Interviewer: The target is an HTH merR-type domain-containing protein, with this sequence: MNISQFSKKHGVSPDTLRFYEELKILVPDRLKNGYRNYQAHHEQQIKSIIALKSIGFSLIEIKHILELSQQPASENCNILSNQLIDEKQALIHQQIQLLEYGKNTLDHLKQYIKENSFIENQHNIEEMIENLYQLSKQAKAQ

The starting binder is: SEELLKELLEYIDDYLDALDDYFDFLADGYFKGDPDDTEEEKLQKDANRRDQLIDNAIDALFDLVYFAAYEFPQ

Folding the sequences together gives this model.
């Protein structure tokens, strides 16, 4: 499959695919004429890249995961894989908190506007500020 | 007042825009970096961009709640 066909099939721009090749994240085979040739295992790799990016993994993290998947099972490889999973669980938790706090904030502001009740709910708003301060502090500690 | 309500709505839009920027980056984005960057530098800049976009969304939500708490009621 050439780069144009692979791009259209998986919804990844040709520039992104060239960038993935440059960074050695996904390297296609080369035909005798120098054209890129994407094979079945490249389709598994791009599906993994798309899935992992969609939940917040960076390209360096995805590259490490793909490299670990090519190694034989070992205690060191298992330890590194568990460390990566723990880091991603923390990132996913942060995303969940951001969305939950955002939804909760908008729901309360909508109610306070409708009822003209900001003063009566000042302590609830201040609790929302404290929660967001703690979330911001966690993010910067990464 | 109408001016404060307009300003509150702008804070809400800023938060939603920051979220959209973050999730758009997750869907099809990457941070190319500079042409002279090494492979490792490009990978680190991509990770930094992901982190900056989520931090931007957190900061926008904080600014919204802060405005609602201390500026809007006046």
């Amino acid at each position: 499959m050439n780069i144009s066909q692979f791009s259209k099939k998986h919804g990844v721009s040709p520039d992104t695919l060239r960038f993935y090749e440059e960074l050695k994240i996904l390297v296609p085979d080369r035909l005798k004429n120098g054209y890129r040739n994407y094979q079945a295992h490249h389709e598994q790799q791009i599906k993994s890249i798309i899935a992992l990016k969609s939940i917040g993994f960076s390209l360096i993290e995805i590259k490490h995961i793909l490299e670990l998947s090519q190694q034989p099972a070992s205690e060191n490889c298992n330890i590194l894989s568990n460390q990566l999973i723990d880091e991603k669980q923390a990132l996913i938790h942060q995303q969940i908190q951001l969305l939950e706090y955002g939804k909760n904030t908008l729901d309360h502001l909508k109610q306070y506007i409708k009822e003209n009740s900001f003063i009566e709910n000042q302590h609830n708003i201040e609790e929302m500020i404290e929660n967001l301060y703690q979330l911001s502090k966690q993010a910067k500690a990464q | 007042s109408e001016e404060l309500l307009k300003e509150l709505l702008e804070y809400i839009d800023d938060y939603l825009d920051a979220l959209d920027d973050y999730f758009d980056f997750l869907a099809d984005g990457y941070f190319k970096g500079d042409p002279d960057d090494t492979e490792e530098e490009k990978l680190q800049k991509d990770a930094n961009r992901r982190d900056q976009l989520i931090d931007n969304a957190i900061d926008a939500l904080f600014d919204l709640v802060y405005f609602a708490a201390y500026e809007f009621p006046q």

Designer: All structures and effects on binding here are computed predictions, presumably reasonable guesses but not measurements.

Interviewer: Take I12M/D46H. The binder's Ile12, in helix 1, rests on target Leu106. Its Asp46, in helix 2, touches target Leu59 and hydrogen-bonds to that residue's backbone. Where does this variant land relative to the start?

Designer: Below it, by prediction, so the start remains the incumbent, our best design so far. The variant has no reliable placement on the target, so its contacts cannot be read. Histidine may be a poor substitute for aspartate in that hydrogen bond, but either change could be responsible.

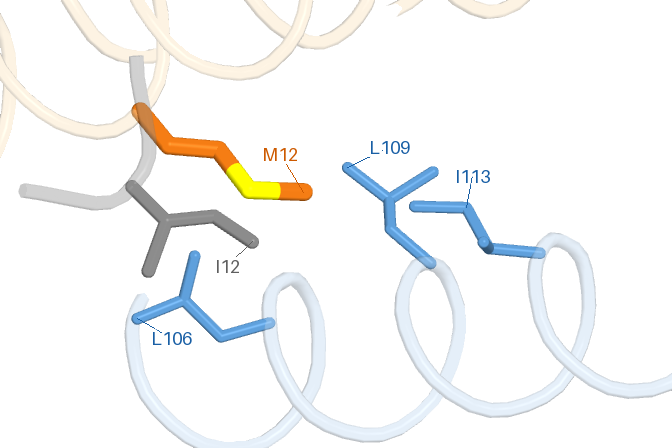
I12M is shown with target Leu106, Leu109 and Ile113, with the old side chain gray, the new one orange and target residues blue. Each close-up shows one of several predicted models, with close polar atoms joined by dashes; the discussion ignores those that don't recur across predictions.

Interviewer: The binder's Tyr70, at the end of helix 2, lies against target Ile129. What would you expect Y70L to do to binding, if anything?

Designer: Probably nothing, and the incumbent stays. The leucine finds no lasting contact, and binder Ala69 leaves target Ile125. That suggests neither lost contact contributes much in this design.

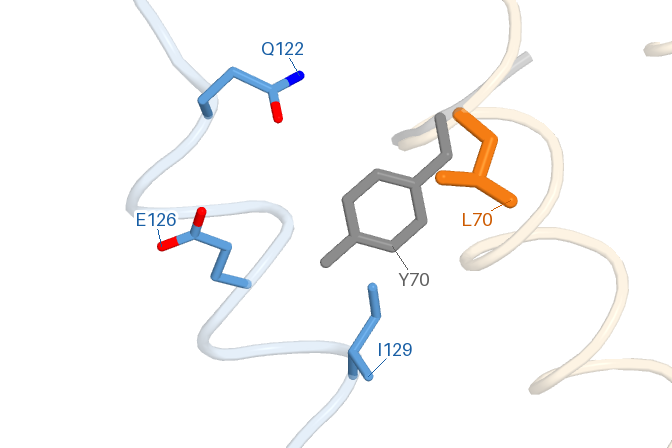
Y70L is shown with target Gln122, Glu126 and Ile129.

Interviewer: In the binder's tail, Phe72 touches target Phe118. How would binding shift with F72M?

Designer: It would probably strengthen, and this variant becomes the incumbent. Methionine keeps the contact with target Phe118. Elsewhere, binder Leu5, Leu8 and Ala68 now reach target Ile113, Phe118 and Ile125, respectively. A flexible, nonpolar chain in place of a rigid ring may let both helices settle against this hydrophobic patch.

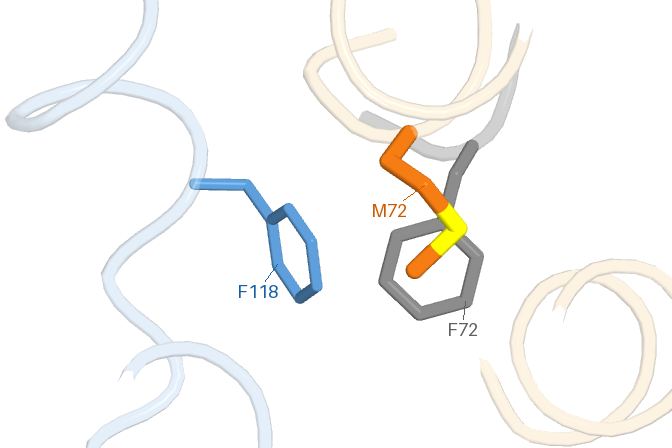
F72M is shown with target Phe118.

Interviewer: In helix 2, binder Arg50 hydrogen-bonds to the backbone of target Gly56 and forms a salt bridge with target Glu61, while sitting near the target's positive Lys88. Binder Val65 touches target Thr105, Ile125, Met128, Ile129 and Leu132. Which direction does affinity move with R50Q/V65L?

Designer: Upward, as modelled, and both changes carry forward. Glutamine keeps the backbone bond and touches target Ser58, while leucine contacts target Thr105, Met128 and Ile129. Binder Phe62 gains target Tyr133, though helix 1 loses contacts with target Leu98 and Leu99. Relief of charge repulsion may outweigh the lost salt bridge, or leucine may fit its site better; the effects are not separated.

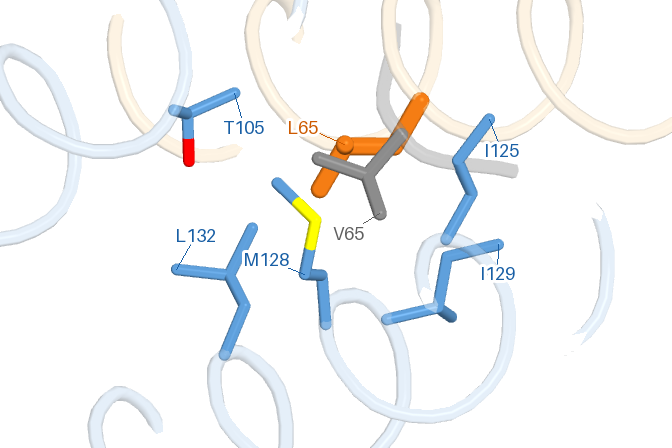
V65L is shown with target Thr105, Ile125, Met128, Ile129 and Leu132.

Interviewer: Binder Tyr22, in helix 1, hydrogen-bonds to target Gln95, and binder Ala47, in helix 2, grazes target Ser58 and Ile60. Where does Y22E/A47V land relative to the incumbent?

Designer: On par in the predictions, so neither change is kept. Both new side chains only brush those same neighbours. Binder Asp28 loses hydrogen bonds to target Ser13 and Thr16, while helix 2 adds contacts with target Glu22 and Ser136. The tyrosine's bond may be dispensable, or the gains may offset the losses.

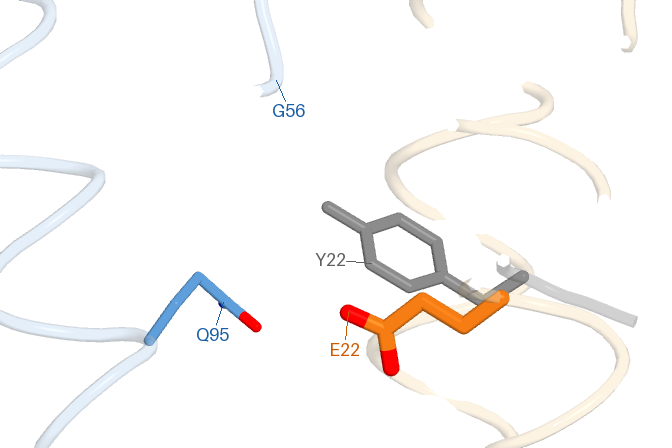
Y22E is shown with target Gly56 and Gln95.

Interviewer: Consider L8F/E39Y/I58L/P73I. Binder Leu8, in helix 1, touches target Ile113 and Phe118. In helix 2, binder Glu39 meets target Leu23 and forms salt bridges with target Lys24 and Lys63, while binder Ile58 touches target Leu98. The binder's tail residue Pro73 lies on target Phe118 and Ile119. What would you expect for binding?

Designer: It probably weakens, so the incumbent holds. The phenylalanine adds target Leu109, the tyrosine touches target Leu23 and Lys63 without salt bridges, the leucine moves to target Leu132 and Ser136, and the isoleucine keeps the proline's partners. Lost charge pairing or rearranged packing could matter, but no single change can be blamed.

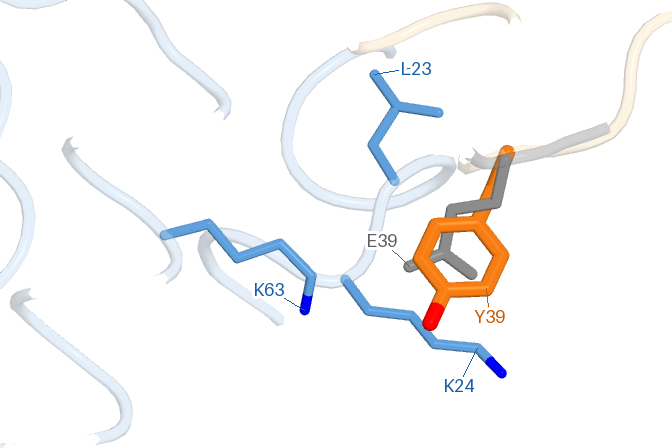
E39Y is shown with target Leu23, Lys24 and Lys63.

Interviewer: Early in helix 1, binder Leu5 leans on target Ile113. How would binding shift with L5F?

Designer: It would probably not shift, and leucine stays. Phenylalanine touches the same target residue and gains nothing else. Either nonpolar side chain seems to serve here, with no reward for extra bulk.

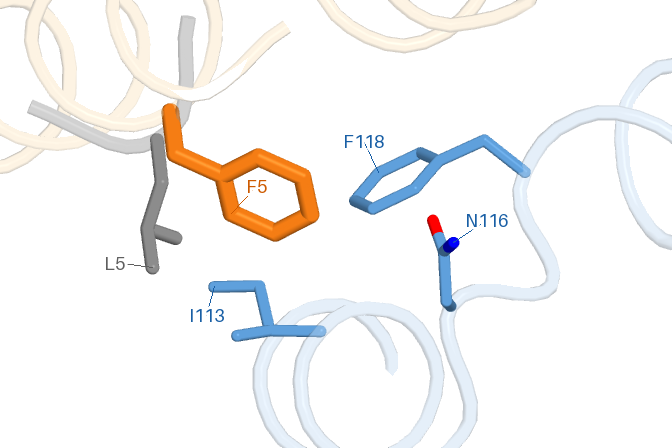
L5F is shown with target Ile113, Asn116 and Phe118.

Interviewer: Along the binder's helix 1, Leu8 touches target Ile113 and Phe118, Tyr15 covers target Gly102 and Leu106, and Leu26 meets target Gly56. In its helix 2, Leu43 sits among target Leu23, Leu59 and Ile60. Which way does affinity move with L8I/Y15L/L26W/L43D?

Designer: Downward, by prediction, and nothing carries forward. On the target, the isoleucine retains only Phe118, the leucine just skims Leu106, and the aspartate retains only Ile60, although the tryptophan spreads over Ile55, Gly56 and Gln95. Hydrogen bonds to target Lys53 and Ser13 also disappear. Putting a charge into a hydrophobic cluster is one plausible cost among several.

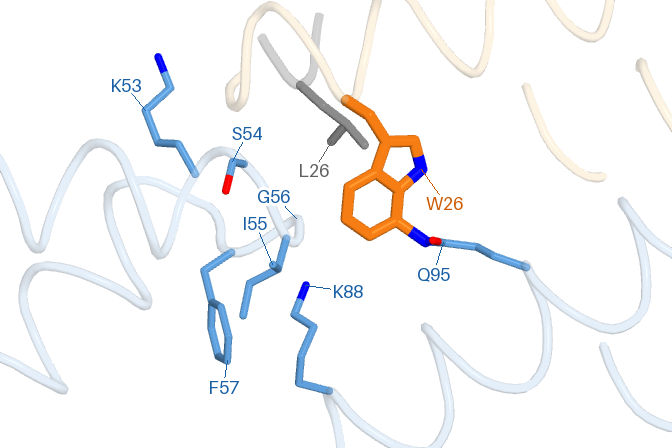
L26W is shown with target residues including Lys53, Ile55, Gly56 and Gln95.

Interviewer: What would you expect from Y15T alone, replacing the binder ring that covers target Gly102 and Leu106?

Designer: Probably weaker binding, so tyrosine stays. Threonine makes no persistent contact, and binder Leu61 loses target Thr105. Glycine leaves a hollow on a helix surface that a large ring can fill, and threonine is likely too short for that. It is also less suited to forming a helix.

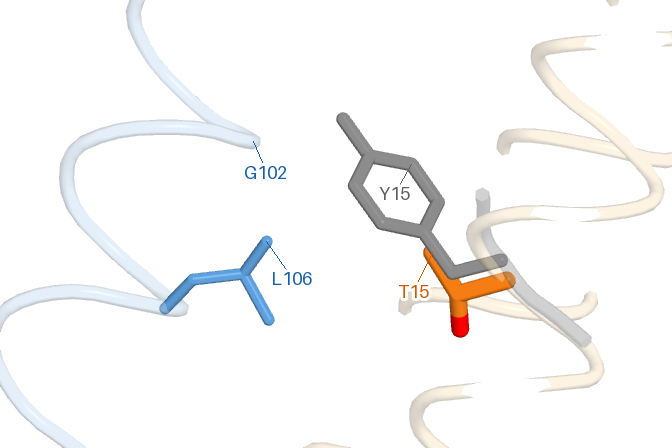
Y15T is shown with target Gly102 and Leu106.

Interviewer: Late in helix 2, binder Ala68 nestles against target Phe118 and Ile125. Where does A68V land relative to the incumbent?

Designer: Below it, as computed, and alanine stays. Valine keeps both partners and adds target Leu109, but binder Pro73 loses target Phe118 and Ile119. The branched side chain may act as a wedge that displaces the tail, so a local gain comes at a cost nearby.

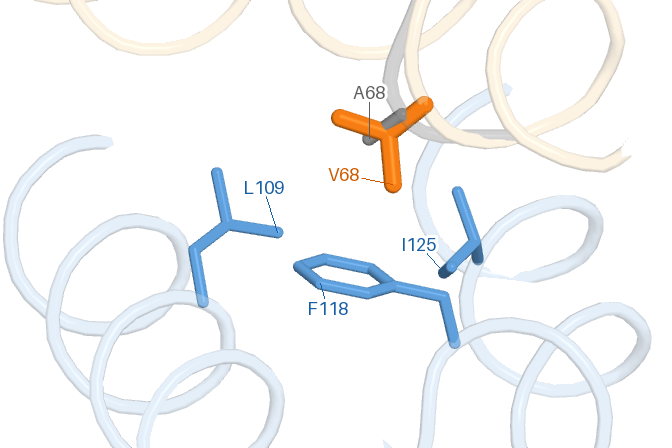
A68V is shown with target Leu109, Phe118 and Ile125.

Interviewer: Binder Gln50 bonds to the backbone of target Gly56 and touches target Ser58. Binder Leu65 contacts target Thr105, Met128 and Ile129. How would binding shift with Q50M/L65F?

Designer: It would likely weaken greatly, and the incumbent stands. Methionine touches target Phe57 and Ser58 but loses the hydrogen bond. Phenylalanine adds target Tyr101 and Leu132, while binder Leu26 and Leu61 lose target Gly56 and Thr105, respectively. The missing polar bond, an oversized ring, or both could explain the drop.

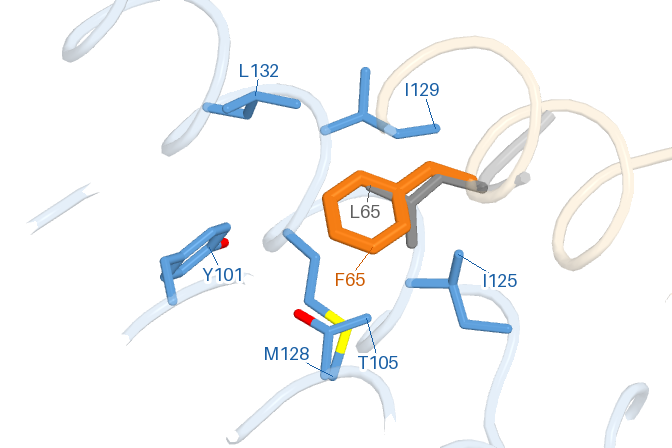
L65F is shown with target residues including Tyr101, Thr105, Met128, Ile129 and Leu132.

Interviewer: Now L9Y/E39P/I54F/Y66I. Binder Leu9, in helix 1, and Ile54, in helix 2, have no consistent target partner. Binder Glu39 touches target Leu23 and pairs with target Lys24 and Lys63, and binder Tyr66 rests on target Ile129. Which direction does affinity move?

Designer: Upward in the predictions, making this the incumbent with all four changes. The new tyrosine reaches target Ile113, and the phenylalanine lies across target Gln95, Leu98 and Leu99. The proline gives up the salt bridges and hardly meets target Leu23, while the isoleucine only grazes target Ile129. Added aromatic packing plausibly outweighs those losses, though no change is isolated.

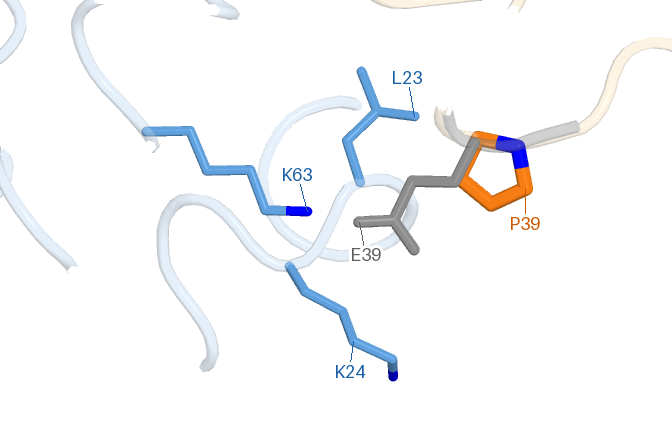
E39P is shown with target Leu23, Lys24 and Lys63.

Interviewer: In helix 2, binder Leu61 sits against target Gly102, Thr105 and Leu132, and binder Ala68 against target Phe118 and Ile125. Where does L61M/A68K land?

Designer: Far below the incumbent, by prediction, so it is dropped. Methionine retains only target Leu132, and lysine only target Phe118. Other binder residues lose contacts with target Ile113, Gln95 and Ile129. A long, charged side chain probably suits position 68 poorly, consistent with the valine result, but methionine may share the blame.

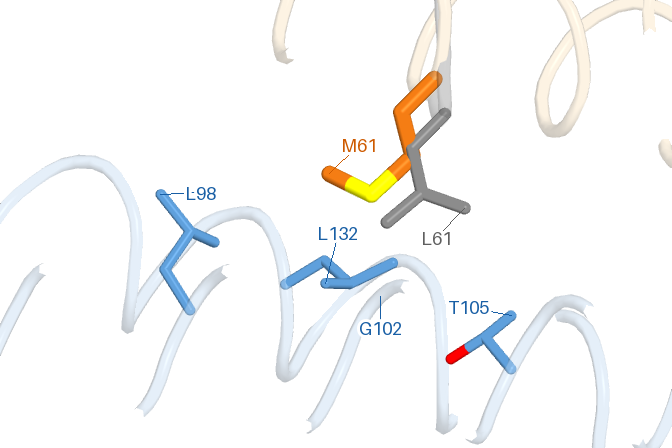
L61M is shown with target Leu98, Gly102, Thr105 and Leu132.

Interviewer: Binder Leu5 touches target Ile113, and Lys32, in the binder's connecting loop, touches target Phe19. Binder Pro39 skims target Leu23, and binder Asp46 meets target Leu59. What would you expect L5K/K32P/P39E/D46T to do to binding?

Designer: Probably weaken it, leaving the incumbent in place. The lysine has no stable partner, the proline scarcely reaches target Phe19, and the threonine keeps target Leu59. Glutamate regains target Leu23 and the salt bridge to target Lys63. That apparently cannot make up for the lost packing, which extends to target Gly56 and Ser58.

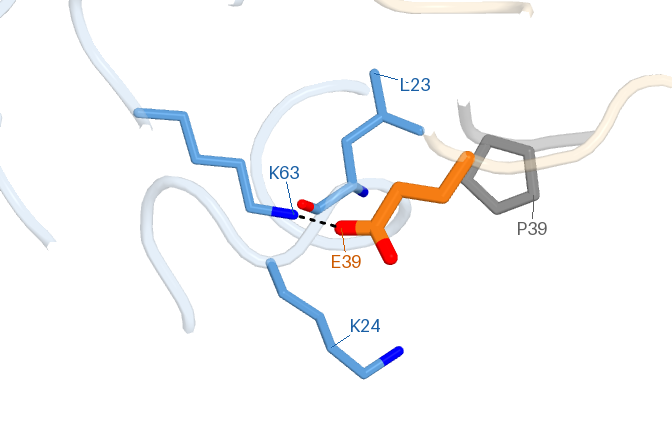
P39E is shown with target Leu23, Lys24 and Lys63.

Interviewer: Binder Gln50 engages target Gly56 and Ser58, and binder Leu61 touches target Gly102, Thr105 and Leu132. Binder Phe62 covers target Ile129, Leu132 and Tyr133, while binder Ala69 touches target Ile125 and bonds through its own backbone to target Gln122. How would binding shift with Q50A/L61F/F62A/A69G?

Designer: It would likely weaken sharply, so none is kept. Binder Ala50 loses its contacts, Ala62 only brushes target Leu132, and the glycine keeps just the backbone bond. The new phenylalanine merely matches the leucine's partners. Trimming three contacting side chains probably leaves gaps, and glycine may also loosen the helix.

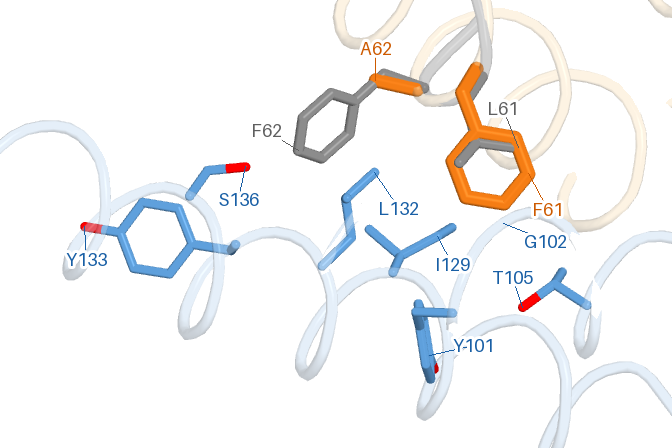
L61F/F62A is shown with target residues including Gly102, Thr105, Ile129, Leu132 and Tyr133.

Interviewer: In the binder's connecting loop, Asp28 hydrogen-bonds to target Thr16, and Phe31 lightly touches target Phe19. Which direction does affinity move with D28N/F31D?

Designer: It is predicted to stay put, and the incumbent is retained. Asparagine loses the bond and grazes target Gly11, while aspartate remains at the fringe of target Phe19. Binder Lys42 gains that same target residue, and binder Tyr30 loses target Asp15. These two loop positions seem fairly tolerant.

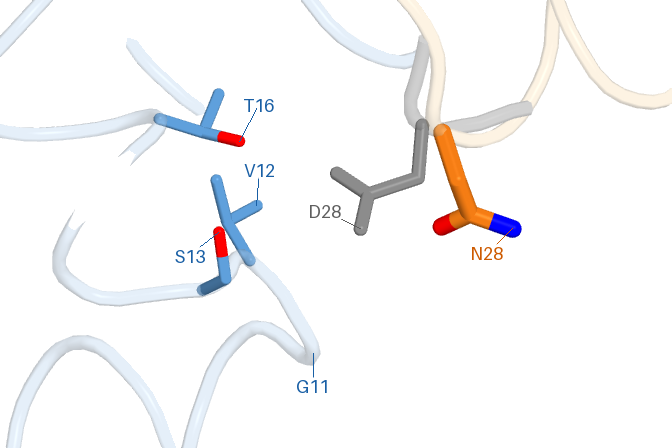
D28N is shown with target Gly11, Val12, Ser13 and Thr16.

Interviewer: Which design is best overall?

Designer: The one carrying L9Y/E39P/R50Q/I54F/V65L/Y66I/F72M. It ranks far above the start in the predictions, with a confidently modelled interface. Its sequence is: SEELLKELYEYIDDYLDALDDYFDFLADGYFKGDPDDTPEEKLQKDANRQDQLFDNAIDALFDLLIFAAYEMPQ

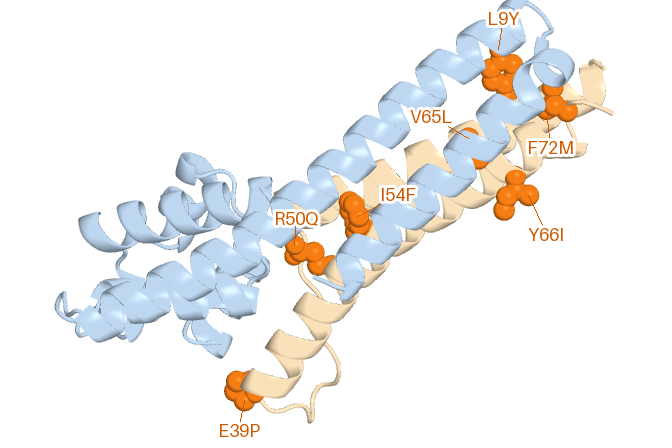
The whole final complex is shown with the target pale blue, the binder pale orange and side chains that differ from the start as orange spheres.

Interviewer: What does this target want from a binder?

Designer: The predictions favor broad, closely fitted hydrophobic contact. On the binder's helix 2, that means an aromatic at 54 over target Leu98 and Leu99, leucines at 61 and 65 around target Thr105, phenylalanine at 62 against target Ile129 and Tyr133, and Leu43 in the cluster around target Leu59. On helix 1, they favor a large ring at 15 and hydrophobic side chains at 5, 8, 9 and 12, facing target Leu106 and Ile113. Near target Phe118, they prefer a small alanine at 68 and a flexible methionine at 72. At binder position 50, they favor a neutral hydrogen-bond donor for the backbone of target Gly56, whereas the salt bridges from position 39 appear dispensable.

The preferences at 15, 68 and 72 rest on single changes; the others are largely inferred from contacts and combined changes. The predictions argue against shortening binder Tyr15 or enlarging Ala68 and, less certainly, against charge at 5 or 43, a ring at 65, or stripping back the side chains at 50 and 62.